Side-chain swaps in a minibinder for a Bdellovibrionales sigma subunit

The target is RNA polymerase subunit sigma from Bdellovibrionales.

Target sequence: MNEVNSLASDKSEMELSKLMSKAQAGDGASYKQALTLMSGLLSKYLRNSLRRFKLPLENSEDLVQEVLLAIHQKRETYNSEQFFLPWMYAIARHKMIDYLRRAKVQRSMVSLEDELENIEALMTLESDHSLDAEKLLALLSPKQREVLQMVKIEGLSIDEVAKKTGYSASDVKVTVHRAIKSLKDQVQGGML

Starting binder sequence: SEEDEEEYVRSLLDVDVFEELSDDDRLEAMAAMKRYVERNGTSSPEGRQVYGMLNLARFLFFF

This is the structural model for those sequences.
Amino acid sequence: MNEVNSLASDKSEMELSKLMSKAQAGDGASYKQALTLMSGLLSKYLRNSLRRFKLPLENSEDLVQEVLLAIHQKRETYNSEQFFLPWMYAIARHKMIDYLRRAKVQRSMVSLEDELENIEALMTLESDHSLDAEKLLALLSPKQREVLQMVKIEGLSIDEVAKKTGYSASDVKVTVHRAIKSLKDQVQGGML
Amino acid sequence: SEEDEEEYVRSLLDVDVFEELSDDDRLEAMAAMKRYVERNGTSSPEGRQVYGMLNLARFLFFF
Repeated sequence: MNEVNSLASDKSEMELSKLMSKAQAGDGASYKQALTLMSGLLSKYLRNSLRRFKLPLENSEDLVQEVLLAIHQKRETYNSEQFFLPWMYAIARHKMIDYLRRAKVQRSMVSLEDELENIEALMTLESDHSLDAEKLLALLSPKQREVLQMVKIEGLSIDEVAKKTGYSASDVKVTVHRAIKSLKDQVQGGML
Repeated sequence: SEEDEEEYVRSLLDVDVFEELSDDDRLEAMAAMKRYVERNGTSSPEGRQVYGMLNLARFLFFF
């Protein structure tokens, strides 16, 4: 149970799903706290996306606000029996694609649309045979999963992870390396 | 050609090859892996390895 629930027991996922359930029941303070936590996660995700697509990082704050507005508008559609982070990142993905479309308006319609379709398919985390970060992280030991989640999902630096966990910075670095190596080995061994 | 692309995708199962690609080349490699899986499925060991590599690459790239 606890091993299977380590993705569901991620501190951010558990805290956000709890806060959003309370917010849906009318608790405005919980909602304000949820927005703060979401802003940090979204900033990491959207800055990474902007960097990957060679777009200006200074636009990240405006894009975060666009996503938070969309989350606000859709907040009553969140099913509290489902994981919150996949729902949040689905909204962020949609807004990132809209942003890419606006930023690439000078390209031909055919070339732009084909490129965007491929990007959207690769970004999808929860639809038909698409990436499932939860399934990947579930292949790791509890320590490796905790550390990799903090680095890749929460966007914490090695030093921030060390401070938060009590591990040394050296231990955090080794753990990240071993986690990625373990995933690569399991892919090559056919574990998926 | 499709055959050339499938040979390229099989070479990407060597993780060192994939890790040395630029971000633009990684996007193209992931798109090629996706097409490989769509054509070949995941019933064979090779198809499962390409699918696993695709999922890992997406995670590392987008997060």

All structures and binding effects here come from computation rather than measurement.

The first mutant is L27→G, in the binder's third helix, where leucine rests against the target's F53. Predicted affinity is far lower, and no reliable bound pose emerges. Glycine removes the hydrophobic contact and tends to destabilize helices, and either could account for the loss.

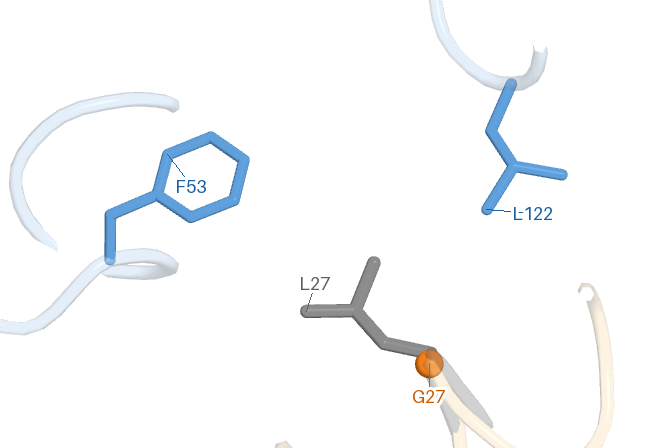
L27→G laid onto the earlier pose, with the old side chain in gray, the new residue in orange, and target F53 and L122 in blue. The close-ups each come from a single predicted structure, whose polar contacts are dashed; the text counts only contacts that most of the models share.

In E20→D + R26→Q + A31→M, binder E20 has no steady partner, R26 lies near the target's like-charged R52, and A31 just reaches target L122. The combination is predicted to strengthen binding greatly and becomes the parent sequence, the design on which further swaps are made. D20 stays free, Q26 hydrogen-bonds to R52, and M31 lies against target N118 and L122. Relieved repulsion and added packing are both plausible causes, though neither is tested alone.

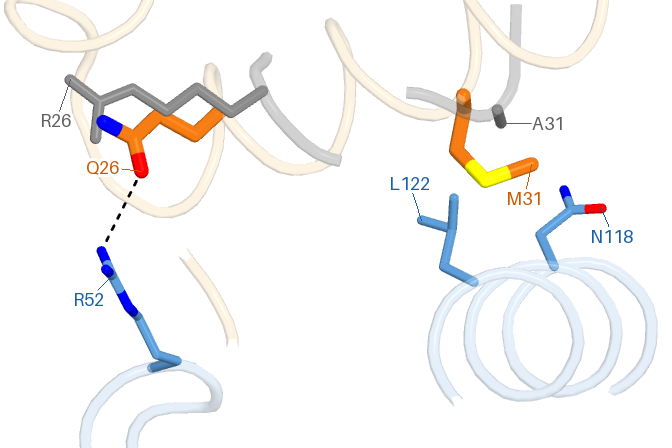
A31→M and R26→Q with target R52, N118 and L122.

R58→Q changes a fourth-helix arginine that hydrogen-bonds to the backbone of target L122 and L125 and lies against L125 and L131. This is predicted to impair binding severely. Glutamine only grazes target L122 and E126, probably lacking the reach and hydrogen-bond donors to hold that stretch of backbone.

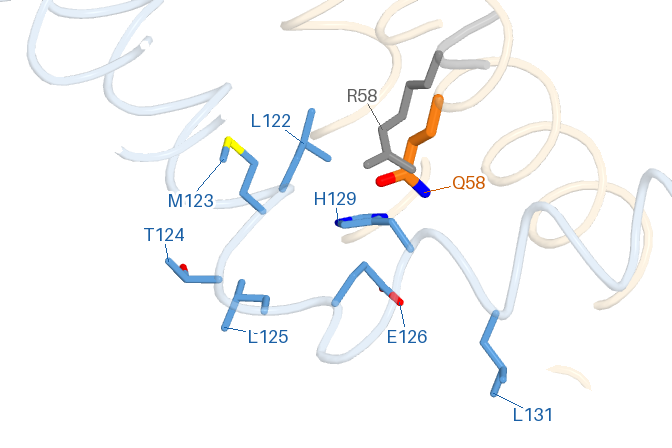
R58→Q with target L122 through E126, H129 and L131.

F61→W alters a fourth-helix residue whose ring sits against target R52 and F53 and whose backbone bonds to N48 and R52. Predicted affinity is much lower. Tryptophan keeps these contacts, so they do not explain the drop. Binder L60 does lose its backbone bond to target K152, hinting that the larger ring displaces the helix end.

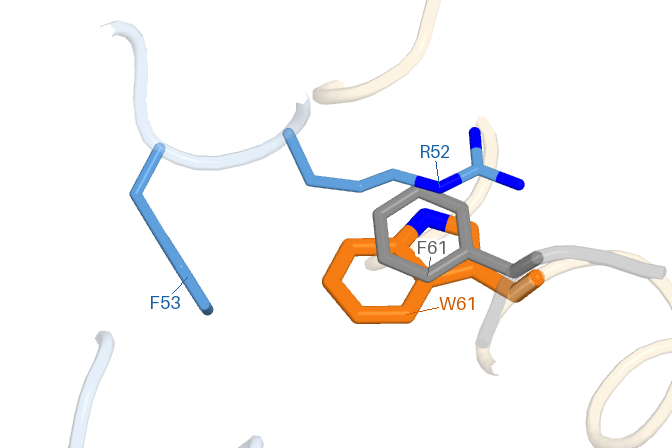
F61→W with target R52 and F53.

Next comes L27→F + L56→I + R58→K + F63→V. In the parent sequence, L27 touches target I119 and L122, L56 meets L183, K184 and V187, and R58 holds the backbone around L125. The terminal F63 nestles among target Y45, Y89, A133 and I153. The mutant is predicted to weaken binding sharply and has no dependable pose. Even swaps that preserve charge or hydrophobicity change shape, which may matter here, but no single one can be blamed.

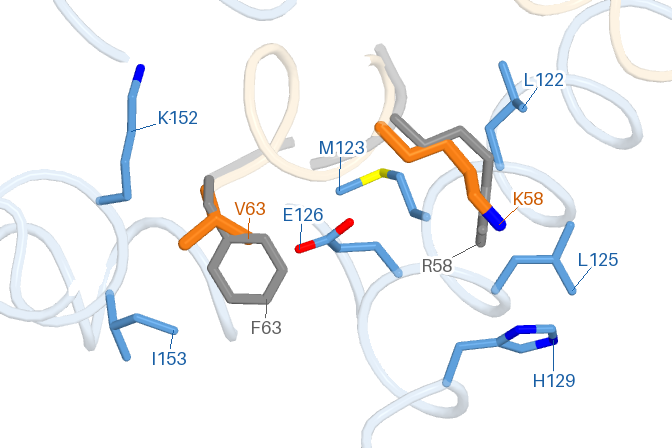
F63→V and R58→K with target L122, M123, L125, E126, H129, K152 and I153.

R58→E + F59→V + L60→K + F63→L reworks the binder's C-terminal end. Besides R58 and F63, it replaces F59, which contacts target A133, L136 and K152, and L60, which touches I180 and bonds through its backbone to R52 and K152. Predicted affinity falls steeply, with no trustworthy complex. Reversing a charge, removing aromatic rings and placing lysine near basic target residues could each contribute.

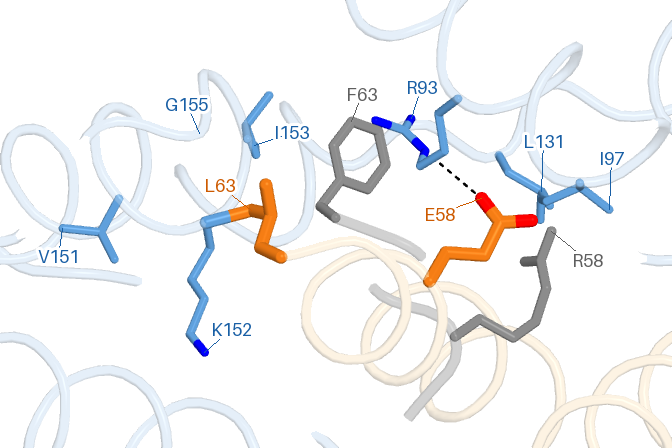
F63→L and R58→E with target R93, I97, L131, V151, K152, I153 and G155.

In M30→F + K34→R + L56→K + F62→K, binder M30 rests on target L122, K34 brushes A121 and L122, L56 lies by L183, K184 and V187, and F62 meets F53, L122 and M123. Together the swaps are predicted to impair binding heavily, and the pose is uncertain. The lysines are the likeliest culprits, since they bring charge to largely hydrophobic contacts.

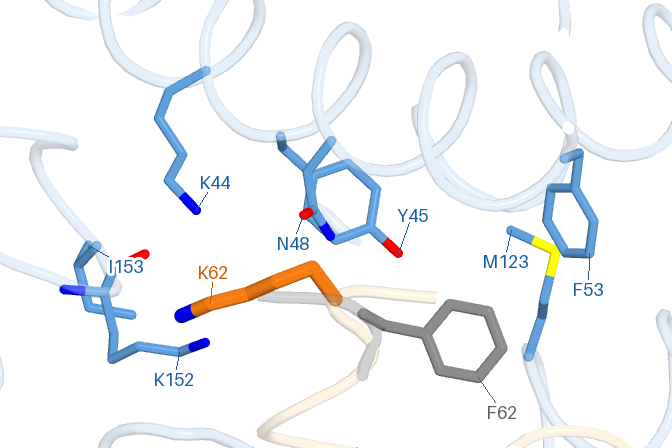
F62→K laid onto the earlier pose, with target K44, Y45, N48, F53, M123, K152 and I153.

D23→L + K34→R + L60→I changes the binder's salt bridge to target R52, the marginal K34, and the leucine beside target I180. Predicted affinity is again far lower, without a reliable pose. Leucine cannot pair with arginine's charge, and beta-branched isoleucine may fit the helix end poorly, but their effects cannot be separated.

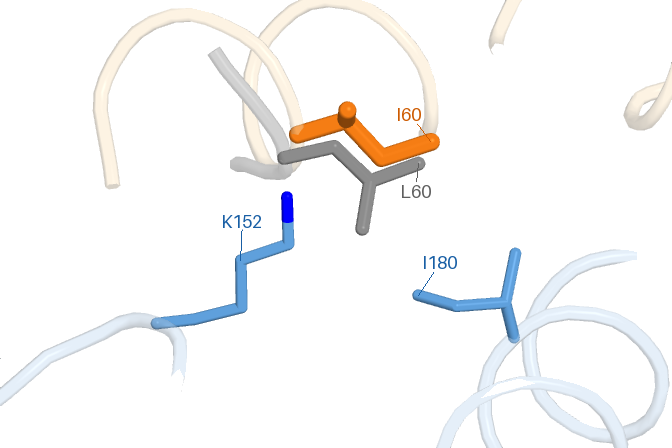
L60→I with target K152 and I180.

N55→Q lengthens a fourth-helix side chain that only skims target L125, S130, L131 and L136. The swap is predicted to improve binding and joins the parent sequence. Glutamine settles against target L131 and L192, suggesting that its extra methylene closes a gap while the tip stays polar.

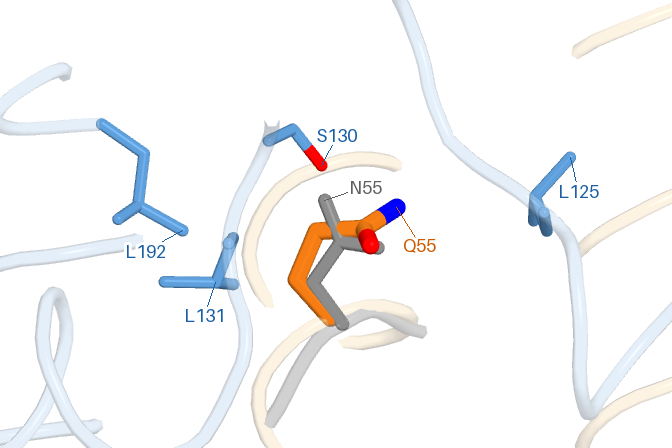
N55→Q with target L125, S130, L131 and L192.

L13→S + V15→W + R48→L + G52→V spans three binder helices. L13 touches target Q188 and bonds to it through the backbone, V15 meets I180 and K184, and R48 and G52 barely reach V187. Predicted affinity is lower. The pose shifts, with L48 meeting target M191, V52 meeting V187 and Q188, and W15 still on I180. S13 lets go of Q188, and the bonds from binder D16 to target K181 and from Q26 to R52 disappear. The added bulk may gain packing at the expense of these polar links.

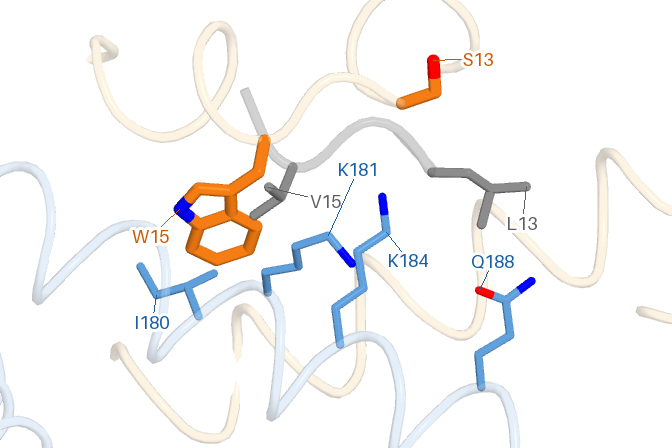
V15→W and L13→S with target I180, K181, K184 and Q188.

D16→Q replaces a second-helix aspartate that forms a salt bridge with target K181. The change is predicted to weaken binding. Glutamine makes only glancing contact with target H177, so the lost charge pair is the likely cause.

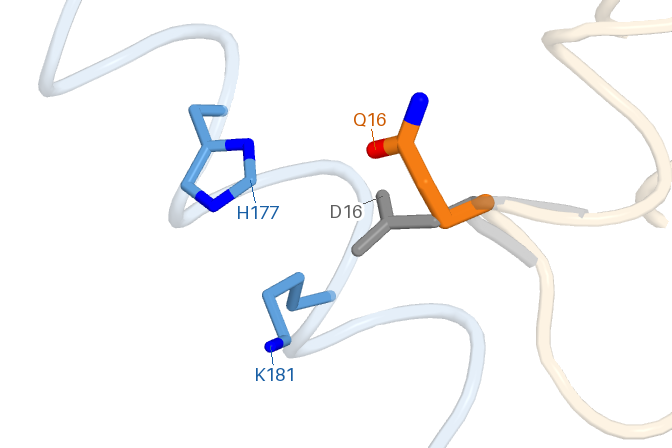
D16→Q with target H177 and K181.

V15→I adds a carbon to the second-helix valine lying against target I180 and K184. Predicted affinity is lower. Isoleucine also reaches target K181, but binder L13 loses its packing against Q188 and E19 loses its contact with I180. The larger side chain may sit awkwardly with these particular neighbors.

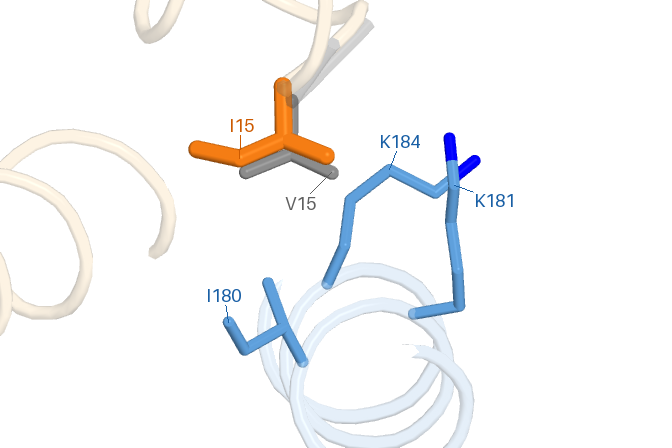
V15→I with target I180, K181 and K184.

In M31→F + G52→L + Q55→S, binder M31 contacts target N118 and L122, G52 is just within reach of V187 and L192, and Q55 lies against L131 and L192. This set is predicted to impair binding markedly. F31 adds target I119 and L52 meets L192, but S55 only grazes D132, and binder L13, V15 and D16 lose contacts along the target's I180–Q188 stretch. Shortening position 55 or crowding position 52 may unseat that side of the interface.

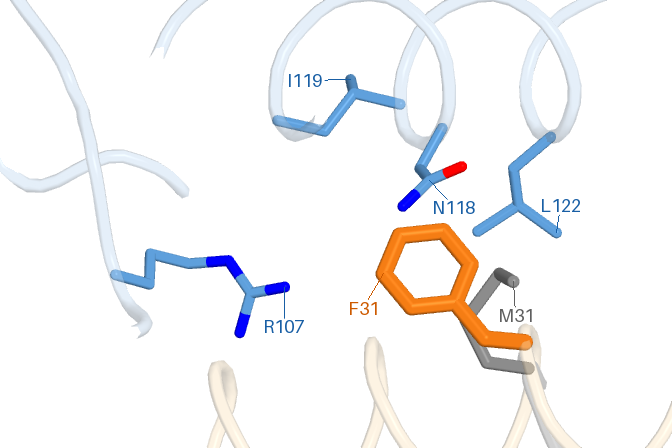
M31→F with target R107, N118, I119 and L122.

D23→K + Q49→I + F61→V + F63→M replaces the aspartate paired with target R51 and R52, a glutamine touching Q188, and the rings against R52 and F53 and against Y45 and Y89. Predicted affinity is much lower. I49 keeps its partner, but K23 has none, V61 scarcely reaches R52, and M63 contacts target K152 and I153 without the tyrosines. Charge reversal beside arginines and lost aromatic packing probably both contribute.

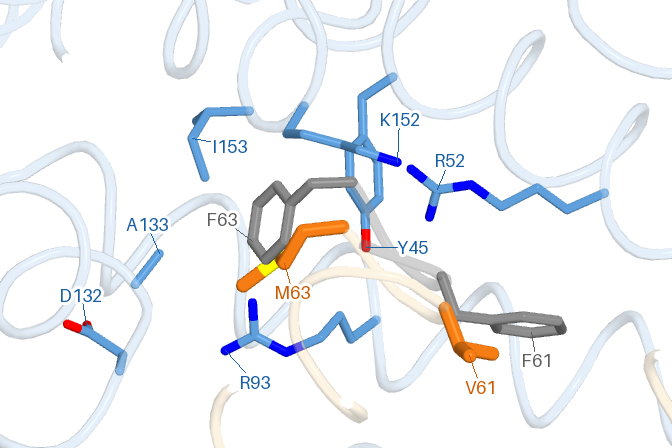
F63→M and F61→V with target Y45, R52, R93, D132, A133, K152 and I153.

S43→G alters a binder loop residue with no steady target contact. Predicted affinity is essentially unchanged, and the parent sequence keeps its serine. Glycine makes no steady contact either, consistent with a position outside the interface.

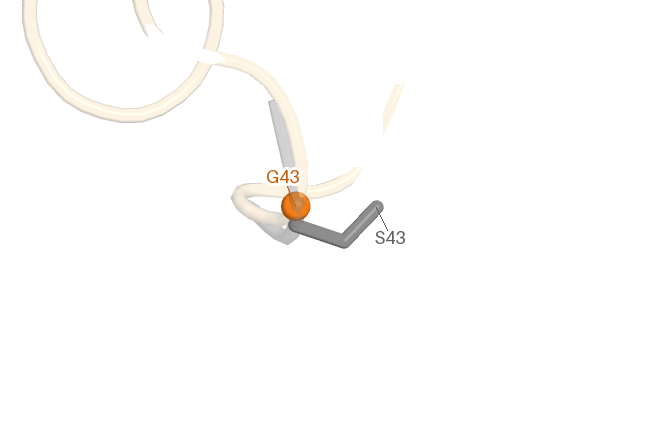
S43→G, with no target residue close enough to be drawn.

In V15→I + E19→L + N40→H + P45→K, binder V15 touches target I180 and K184, E19 touches I180, and N40 and P45 have no steady partners. The mutant is predicted to strengthen binding and becomes the parent sequence. I15 again spans target I180, K181 and K184, L19 barely meets I180, and H40 and K45 remain free. Since V15→I alone lowers predicted affinity, the gain seems to depend on its companions, perhaps through the binder's own fold. The contacts do not explain it.

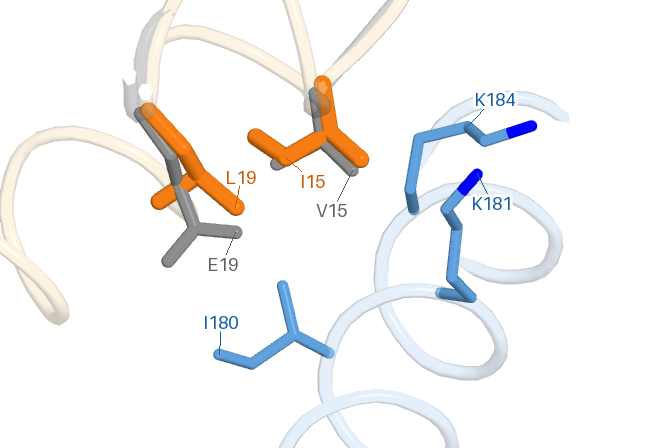
V15→I and E19→L with target I180, K181 and K184.

This mutant is the best design overall, carrying V15→I + E19→L + E20→D + R26→Q + A31→M + N40→H + P45→K + N55→Q. Its interface is modelled with confidence, and its predicted affinity is far higher than that of the starting binder.

Final binder sequence: SEEDEEEYVRSLLDIDVFLDLSDDDQLEAMMAMKRYVERHGTSSKEGRQVYGMLQLARFLFFF

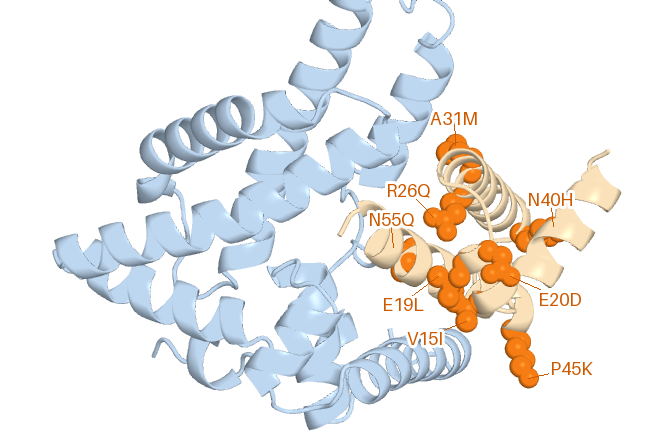
The final complex, with the target in pale blue, the binder in pale orange, and side chains that differ from the start as orange spheres.

The predictions favor a binder anchored by its fourth helix and C-terminus. Single swaps support arginine at 58 for the target backbone around L122, phenylalanine over tryptophan at 61 against target R52 and F53, and glutamine over asparagine at 55 near target L192. Binder L56, F59, L60, F62 and F63 supply further hydrophobic contacts and appear worth keeping, though they are changed only in groups. On the third helix, the favored design covers target L122 with L27, M30 and M31.

Around this core, the predictions favor acidic or neutral polar partners for the target's basic residues: binder D16 for K181, D23 for R51 and R52, D24 for K54, and Q26 for R52. They disfavor glycine at 27 and combinations that put lysine into hydrophobic contacts or beside the target's arginines, or that shrink the terminal rings. Extra bulk at 15 and 52 calls for caution, since new contacts there can come with losses elsewhere.